Reshaping a minibinder against an HTH-like domain

A lysine stood out on one helix of the target, its long hydrocarbon stem and charged tip within reach of all three helices of the starting binder. The target was an HTH-like domain-containing protein from Alphaproteobacteria, possibly a single domain of it, and the binder was an 80-residue miniprotein. Every structure and every effect on binding described here was a computer's prediction, not a measurement.

Target sequence: MRLEDAAKALRAMYDDPATGKAVSIHLFGIRYADSLKGMPLEEIVIRAGLPKSYQTEVRKGINLARHVVEK

Starting binder: SETTRRSRRYNRRLRRAEDAGDDALFDRIFDEMVSFLRRAAAAAAAASGSSSSSSAAAILLPGLFDLDDDFDADLFYVLP

The predicted pose of the binder on its target:
């Protein structure tokens, strides 16, 4: 997955009114964990128009992906 | 509660590891936090007589995502 595609996906999830904004960031990390491996999370969140500190919440989601299954 | 205080401390440690760029440290702290939250969930289940994985999600996920007002623990199964 390209950096631009990851930022676009994060922005789309963040803007989706069906999902809470904080939940969307964690869910993005969970759903895209394999695709985000080795990618620059700081740059992804900045390109999505989000504060760089949100990279920590994305990384929590990435790390959580091996502990949960979405219903 | 003690679970809440411990979770906040883990989240501060995670942010510090992120700021330091130390991914291995982040991963170790995250695993420690999950282990702690799993033990907290097991203790809560024992106290209430429940043993479902939905009960584990109700404790583990809010601890990790302590800022989410809209969070729904029913979205996930927690794996053993």
């Amino acid at each position: 997955m390209r950096l631009e595609d990851a930022a676009k996906a994060l922005r789309a999830m963040y803007d989706d009114p069906a999902t809470g904004k904080a939940v969307s960031i964690h869910l993005f990390g969970i759903r895209y964990a394999d695709s985000l491996k080795g990618m620059p999370l700081e740059e992804i969140v900045i390109r999505a128009g989000l504060p760089k500190s949100y990279q920590t919440e994305v990384r929590k989601g990435i790390n959580l992906a091996r502990h949960v299954v979405e219903k | 509660s003690e679970t809440t205080r411990r979770s906040r401390r883990y989240n501060r440690r995670l942010r510090r590891a992120e700021d330091a760029g130390d991914d291995a440290l982040f991963d170790r702290i995250f695993d420690e936090m999950v282990s702690f939250l799993r033990r907290a969930a097991a203790a809560a289940a024992a106290a209430s007589g429940s043993s479902s994985s939905s009960s584990a999600a109700a404790i583990l996920l809010p601890g990790l995502f302590d800022l989410d007002d809209d969070f729904d623990a029913d979205l996930f199964y927690v794996l053993p």

That lysine was the target's Lys60. The binder's first two helices lay along the helix bearing it, meeting target residues from Gln55 to His67. A loop after the binder's third helix passed the target's Ala22, Val23 and His26, and a short binder strand paired with the target's strand at Val68 to Glu70. Each trial edited the best design so far, called the reference, and was compared with it.

The first trial was L64I, in the binder's third helix, and I read the prediction as a gain for binding. The binder's leucine had made a backbone hydrogen bond to the target's Lys60 and rested against the target's own Leu64. Isoleucine kept the bond and gave up the leucine contact, while the binder's Leu67 settled against the target's His26. Isoleucine is just as hydrophobic but branches nearer the backbone, which may have let the neighboring loop sit better. This design became the reference.

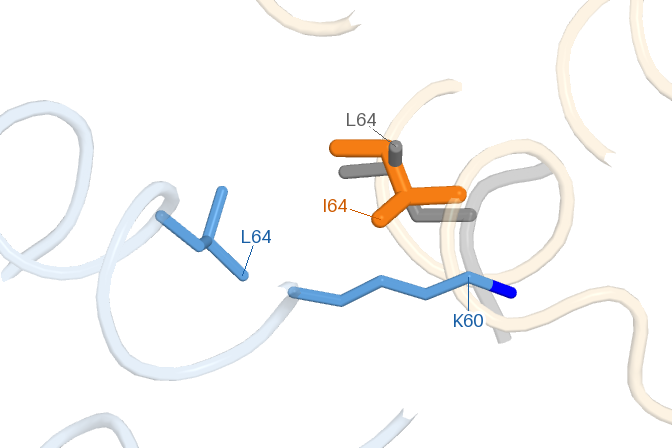
L64I beside the target's Lys60 and Leu64, with the old side chain in gray, the new one in orange and target residues in blue. The close-ups each come from a single predicted structure, whose polar contacts are dashed; the text counts only contacts that most of the models share.

Once F26T was introduced into the second helix, the predicted interaction weakened sharply. The binder's phenylalanine had lain against the target's Arg59, which threonine only grazed. The binder also lost the salt bridge from Asp23 to Arg59 and the hydrogen bond from Asp27 to the target's Asn63, and new contacts from its first helix to the target's Lys60 and Thr56 did not compensate. An aromatic ring offers a broad face to an arginine side chain, and here it probably steadied the nearby polar contacts too. The edit was dropped.

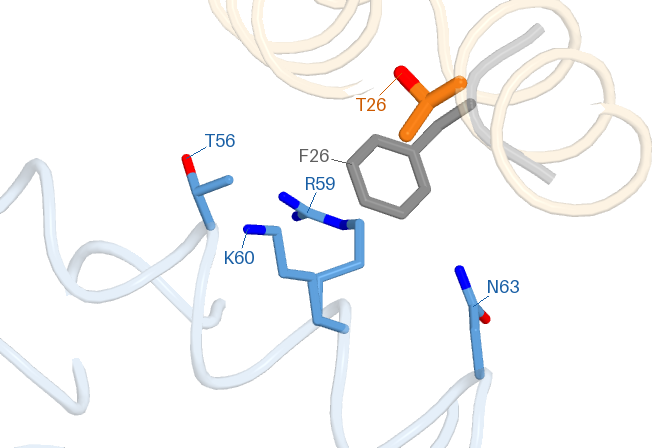
F26T with the target's Thr56, Arg59, Lys60 and Asn63.

As for D23H, earlier in the same helix, the binder was predicted to bind better. Aspartate had formed a salt bridge with the target's Arg59. Histidine both hydrogen-bonded to that arginine and packed against it, and the binder's Phe26 now reached the target's Lys60 as well. Exposed salt bridges often contribute little because water competes for both charges, so a ring providing a bond and surface contact together may have been the better partner. D23H joined L64I in the reference.

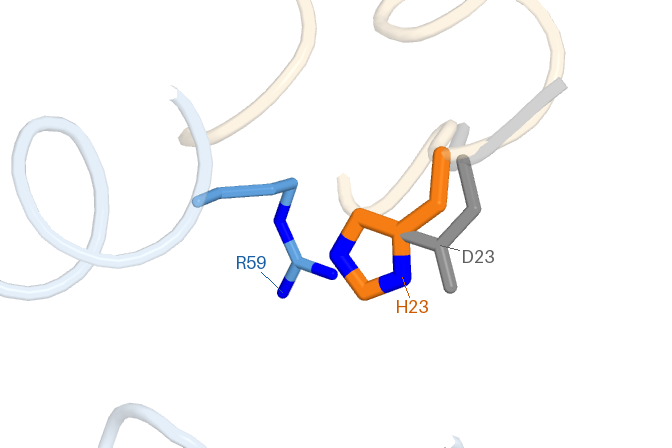
D23H next to the target's Arg59.

D19E, in the first helix, was worth a look as well, and it did not move predicted binding. Neither aspartate nor the longer glutamate made a steady contact with the target. The charge was unchanged and the extra reach found no partner, so the reference stood.

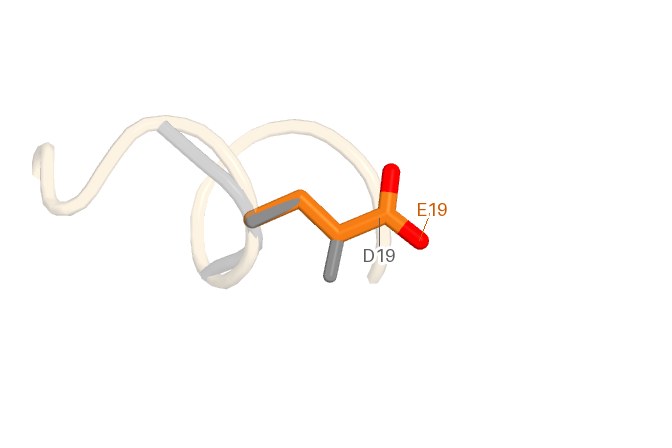
D19E, with no target residue near enough to be drawn.

The way I saw it, F76Y, on the binder's strand, was a predicted loss for binding. Phenylalanine had nestled among the target's Leu27, Ile30, Val68 and Glu70, whereas tyrosine touched only Glu70. The binder's Ile64, which lay against the target's Lys60 in the reference, lost that packing too. Tyrosine differs by just a hydroxyl, but burying a polar group without a partner is costly, and this likely kept the ring out of the hydrophobic patch. Phenylalanine was retained.

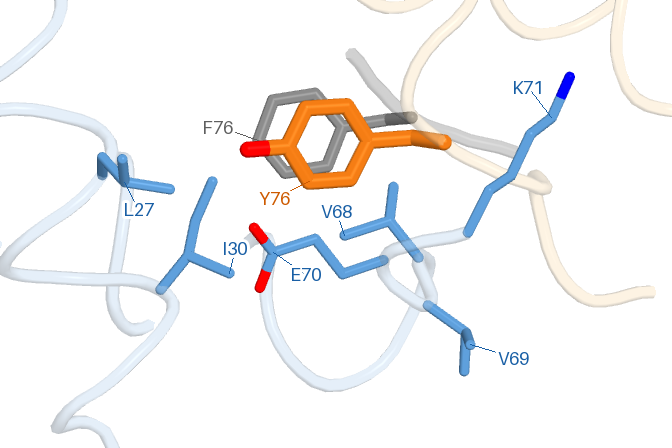
F76Y with the target's Leu27, Ile30 and Val68 to Lys71.

With L25E in the second helix, the modelled interaction persisted essentially unaltered. Neither leucine nor glutamate engaged the target steadily. The neighboring Phe26 of the binder had been very sensitive, but successive residues in a helix point about a hundred degrees apart and can have quite different jobs. The edit was not kept.

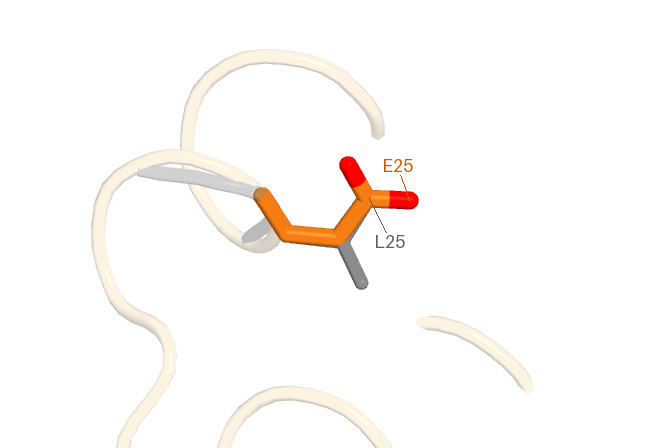
L25E, with no target residue close enough to appear.

As for L75W, in the loop just before the strand, the binder was expected to bind about as well as before. Leucine had contributed a backbone-to-backbone hydrogen bond with the target's Lys71. Tryptophan preserved it and also spread over the target's Thr19, Val23 and Leu27. The contacts did not explain why this added surface brought no benefit, and the reference was unchanged.

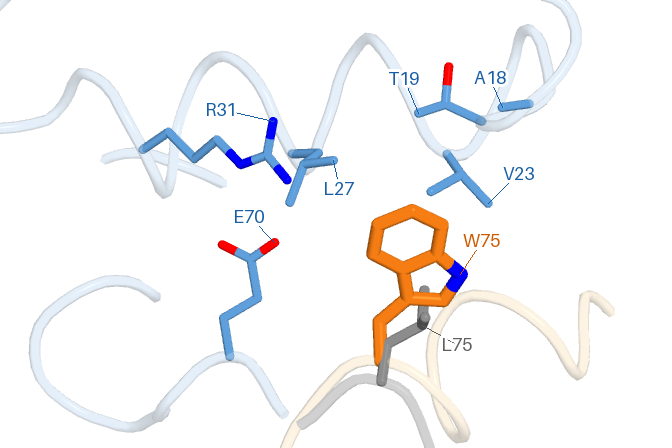
L75W with target residues including Thr19, Val23 and Leu27.

F30W, in the middle of the second helix, left computed binding where it was. Tryptophan covered the same target residues as phenylalanine: Lys60, Asn63 and Leu64. Around it, the binder's Phe26 and Ile64 stopped packing on Lys60, and its Val34 drew away from the target's His67. The larger ring seemed to fit at some expense to its neighbors, and it was not carried forward.

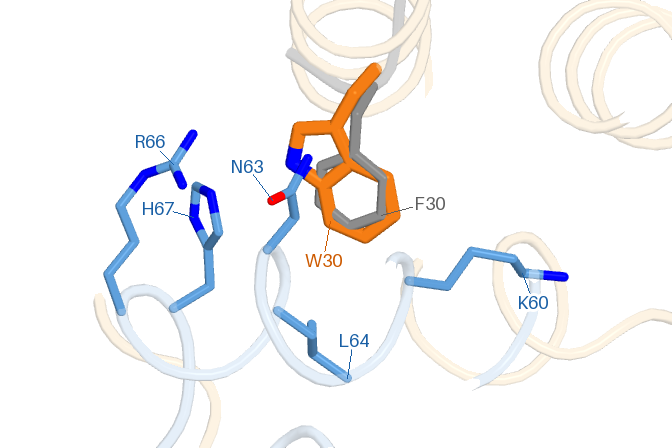
F30W with the target's Lys60, Asn63, Leu64, Arg66 and His67.

I64R returned to the third helix, and I took the prediction as a heavy loss for binding. Isoleucine had packed on the target's Lys60 and bonded to it through the backbone, but arginine held no steady contact, and the whole pose shifted. The binder's Phe65 left the target's His26 and Leu64, and the binder's Phe30 and Asp31 met the target's His67 while Arg38 lost its bond there. A long, positive side chain was probably a poor match for a spot beside a lysine and a leucine. Isoleucine stayed.

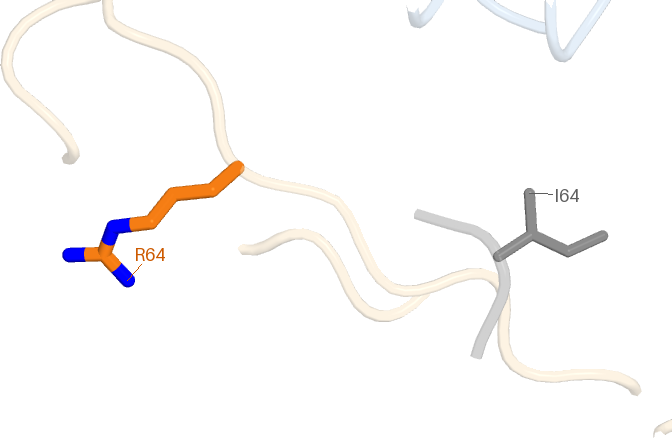
I64R, with the old binder laid onto the new pose and no target residue near enough to be drawn.

Once E18K+R38N+L67M+L79F was introduced, the predicted interaction became far weaker. In the first helix, Lys18 still touched the target's Gln55 and Thr56 but lacked glutamate's salt bridge and packing with Arg59. Asn38, in the second helix, lost arginine's hydrogen bond to the target's His67. In the loop, Met67 traded the target's His26 for Ala22, Tyr54 and Glu57. Near the binder's end, Phe79 lost leucine's backbone bond to the target's His67 and its packing on His67, Val68 and Val69. Loosening the hold around His67 was a plausible cause, though no edit could be blamed alone. All were discarded.

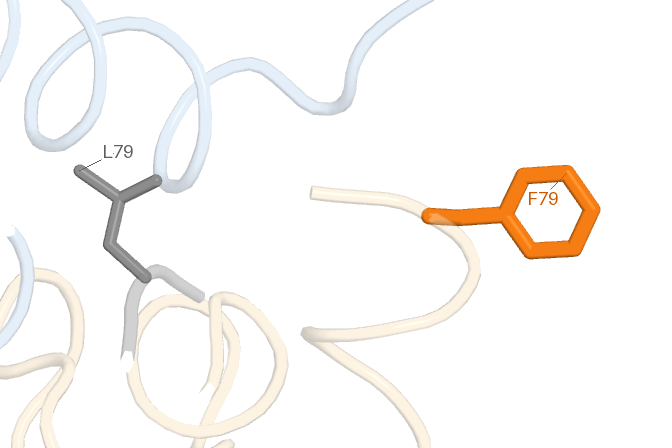
L79F, with the old binder laid onto the new pose and no target residue within drawing range.

As for I64D+L67S+D74W+F76A, spanning the third helix, loop and strand, the binder was predicted to bind much worse. Asp64 lost the target's Lys60, Ser67 lost the target's His26, and Ala76 no longer reached the patch that phenylalanine had filled. Trp74 exchanged aspartate's backbone bond to the target's Lys71 for packing on the target's His26 and Leu64. The pose shifted with the same changes in surrounding contacts as under I64R, hinting that either charge was unwelcome at binder position 64, although the other edits clouded that inference. The reference stood.

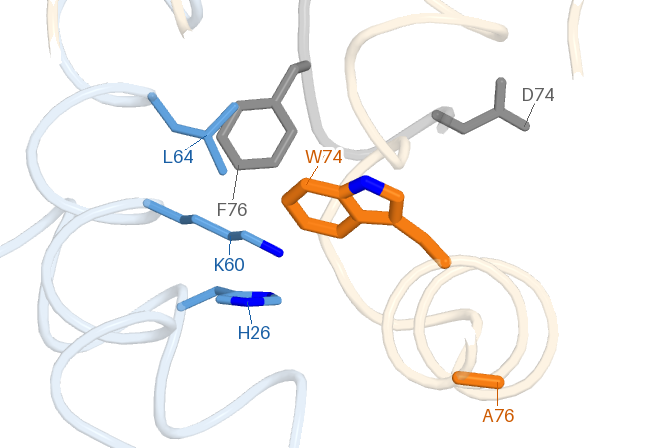
F76A and D74W near the target's His26, Lys60 and Leu64, with the old binder laid onto the new pose.

F26L+D27Q+D74W+Y77S also deserved a look, and it severely impaired predicted binding. In the reference's second helix, Phe26 had covered the target's Arg59 and Lys60, and Asp27 had bonded to Asn63. In its loop and strand, Asp74 and Tyr77 had held the target's Lys71 and Val69. The variant could not be placed on the target with confidence, so its contacts were unknown. Disturbing both ends of the interface may have been too much, and none of these edits was kept.

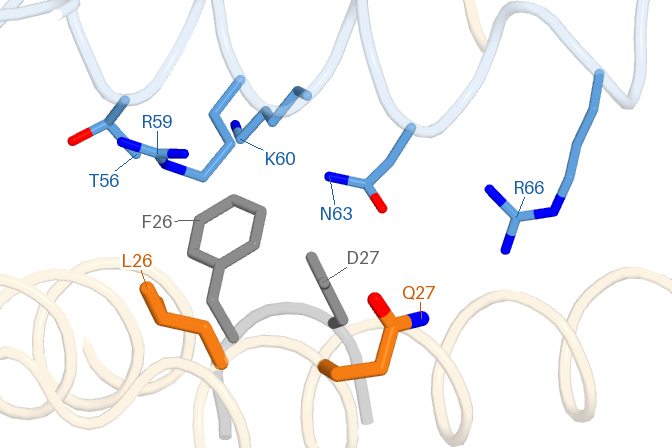
F26L and D27Q with the target's Thr56, Arg59, Lys60, Asn63 and Arg66, the variant laid onto the earlier design's pose.

To my eye, R15S, in the first helix, was a non-event for predicted binding. Arginine had only brushed the target's Thr56, and serine did the same. The binder's Phe26 slipped off the target's Lys60 without evident cost. The long, charged side chain seemed to add little at this edge, and the reference remained.

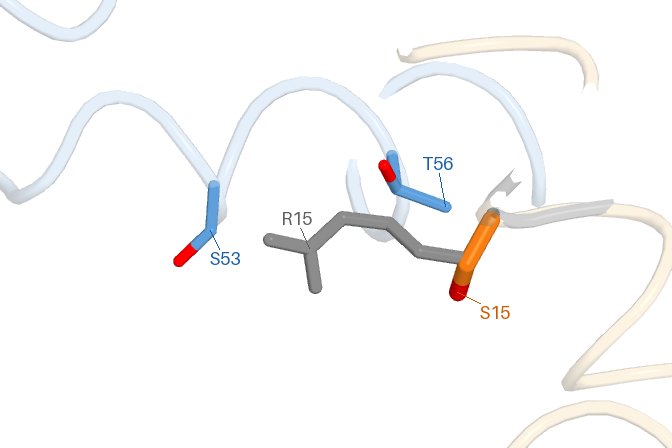
R15S near the target's Ser53 and Thr56.

Once E18A+A57R+L75R+Y77E was introduced, the modelled interaction strengthened. Ala18, in the first helix, gave up the salt bridge to the target's Arg59 but stayed against Thr56 and made a backbone hydrogen bond to Gln55. On the strand, Glu77 kept tyrosine's backbone pairing with the target's Val69 and its packing on Lys71, adding a salt bridge to that lysine. Just before the strand, Arg75 kept the backbone bond to Lys71 and formed a salt bridge with the target's Glu70.

Not everything looked favorable: Arg75 came near the target's Arg31, and Arg57, replacing a third-helix alanine with no steady contact, approached the like-charged Lys71. The new charge pairs may have outweighed these repulsions, but no edit was isolated. All four entered the reference.

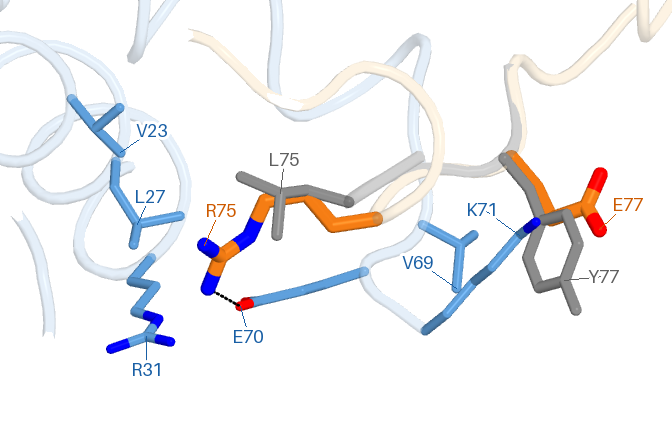
L75R and Y77E with target residues including Arg31, Val69, Glu70 and Lys71.

As for D19A+F30L+D68H+F76W, the binder ended up with far poorer predicted binding. Ala19, in the first helix, lost a glancing touch on the target's Gln55 and Thr56. Leu30, in the second, kept the target's Lys60 and Asn63 but missed Leu64, which the binder's Leu61 also left. In the loop, His68 lost aspartate's packing on the target's Ala22 and its hydrogen bond to the backbone of Val23. On the strand, Trp76 retained phenylalanine's partners and added the target's Val69. The lost contacts at binder positions 30 and 68 were reasonable suspects, though neither edit was tested alone. The set was dropped.

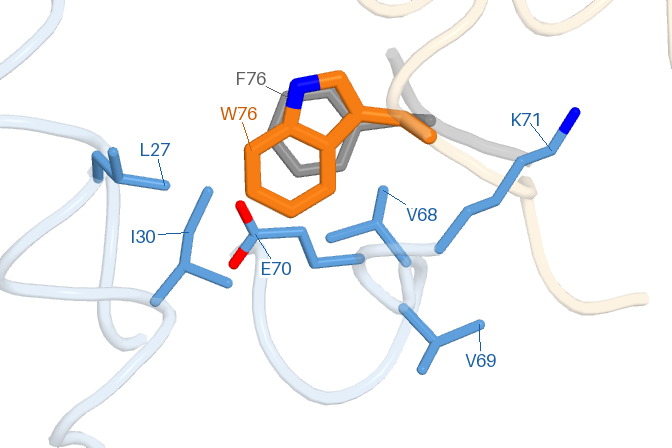
F76W with the target's Leu27, Ile30 and Val68 to Lys71.

F71D, in the long loop, was worth a look too, and it did not shift predicted binding. Phenylalanine had rested on the target's Val23. Aspartate made no steady contact, but the binder's Asp72 took over against that valine. The binder's Arg75 lost both its salt bridge to the target's Glu70 and its closeness to Arg31, bonding to the backbone of Thr19 instead. The loop appeared to absorb the edit by rearranging, and the reference was kept.

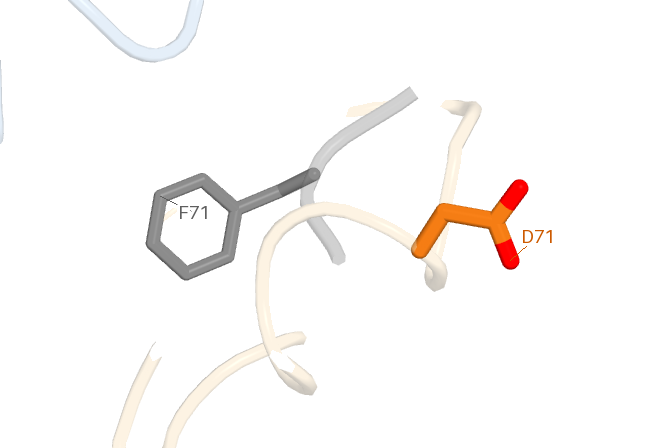
F71D, with the old binder laid onto the new pose and no target residue close enough to be shown.

The best design overall carried E18A+D23H+A57R+L64I+L75R+Y77E. It was predicted to bind far better than the starting binder, with a confidently modelled interface.

Final binder: SETTRRSRRYNRRLRRAADAGDHALFDRIFDEMVSFLRRAAAAAAAASGSSSSSSARAILLPGIFDLDDDFDADRFEVLP

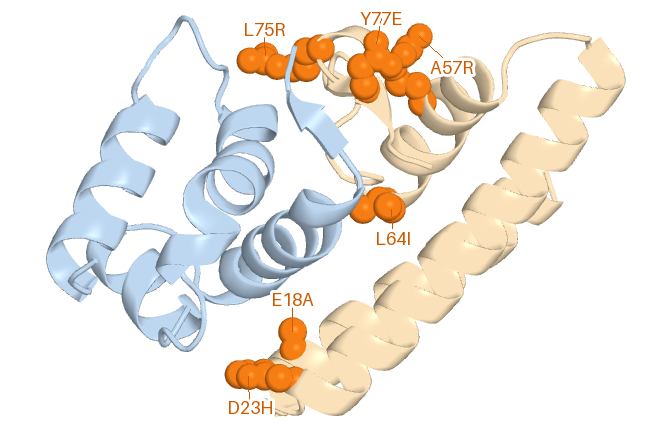
The whole final complex, with the target in pale blue, the binder in pale orange and side chains that differ from the start as orange spheres.

Along the target's helix, the predictions favored rings: histidine at binder position 23 against Arg59, phenylalanine at 26 over Arg59 and Lys60, and an aromatic at 30 over Lys60, Asn63 and Leu64. Beside Lys60 they favored a compact hydrophobic residue at binder position 64, with isoleucine ahead of leucine. The target's Leu27, Ile30 and Val68 were well served by phenylalanine at binder position 76. The favored design also kept its backbone pairing along the target's strand, along with Arg38, Asp68 and Leu79, and set opposite charges against the target's Glu70 and Lys71, although those features were only changed in groups.

The predictions argued against a small polar residue at binder position 26, a charge at 64 and a hydroxyl on the ring at 76. They were largely indifferent to the single edits at 15, 19, 25 and 71, and gave no reward for the extra bulk of tryptophan at 30 or 75.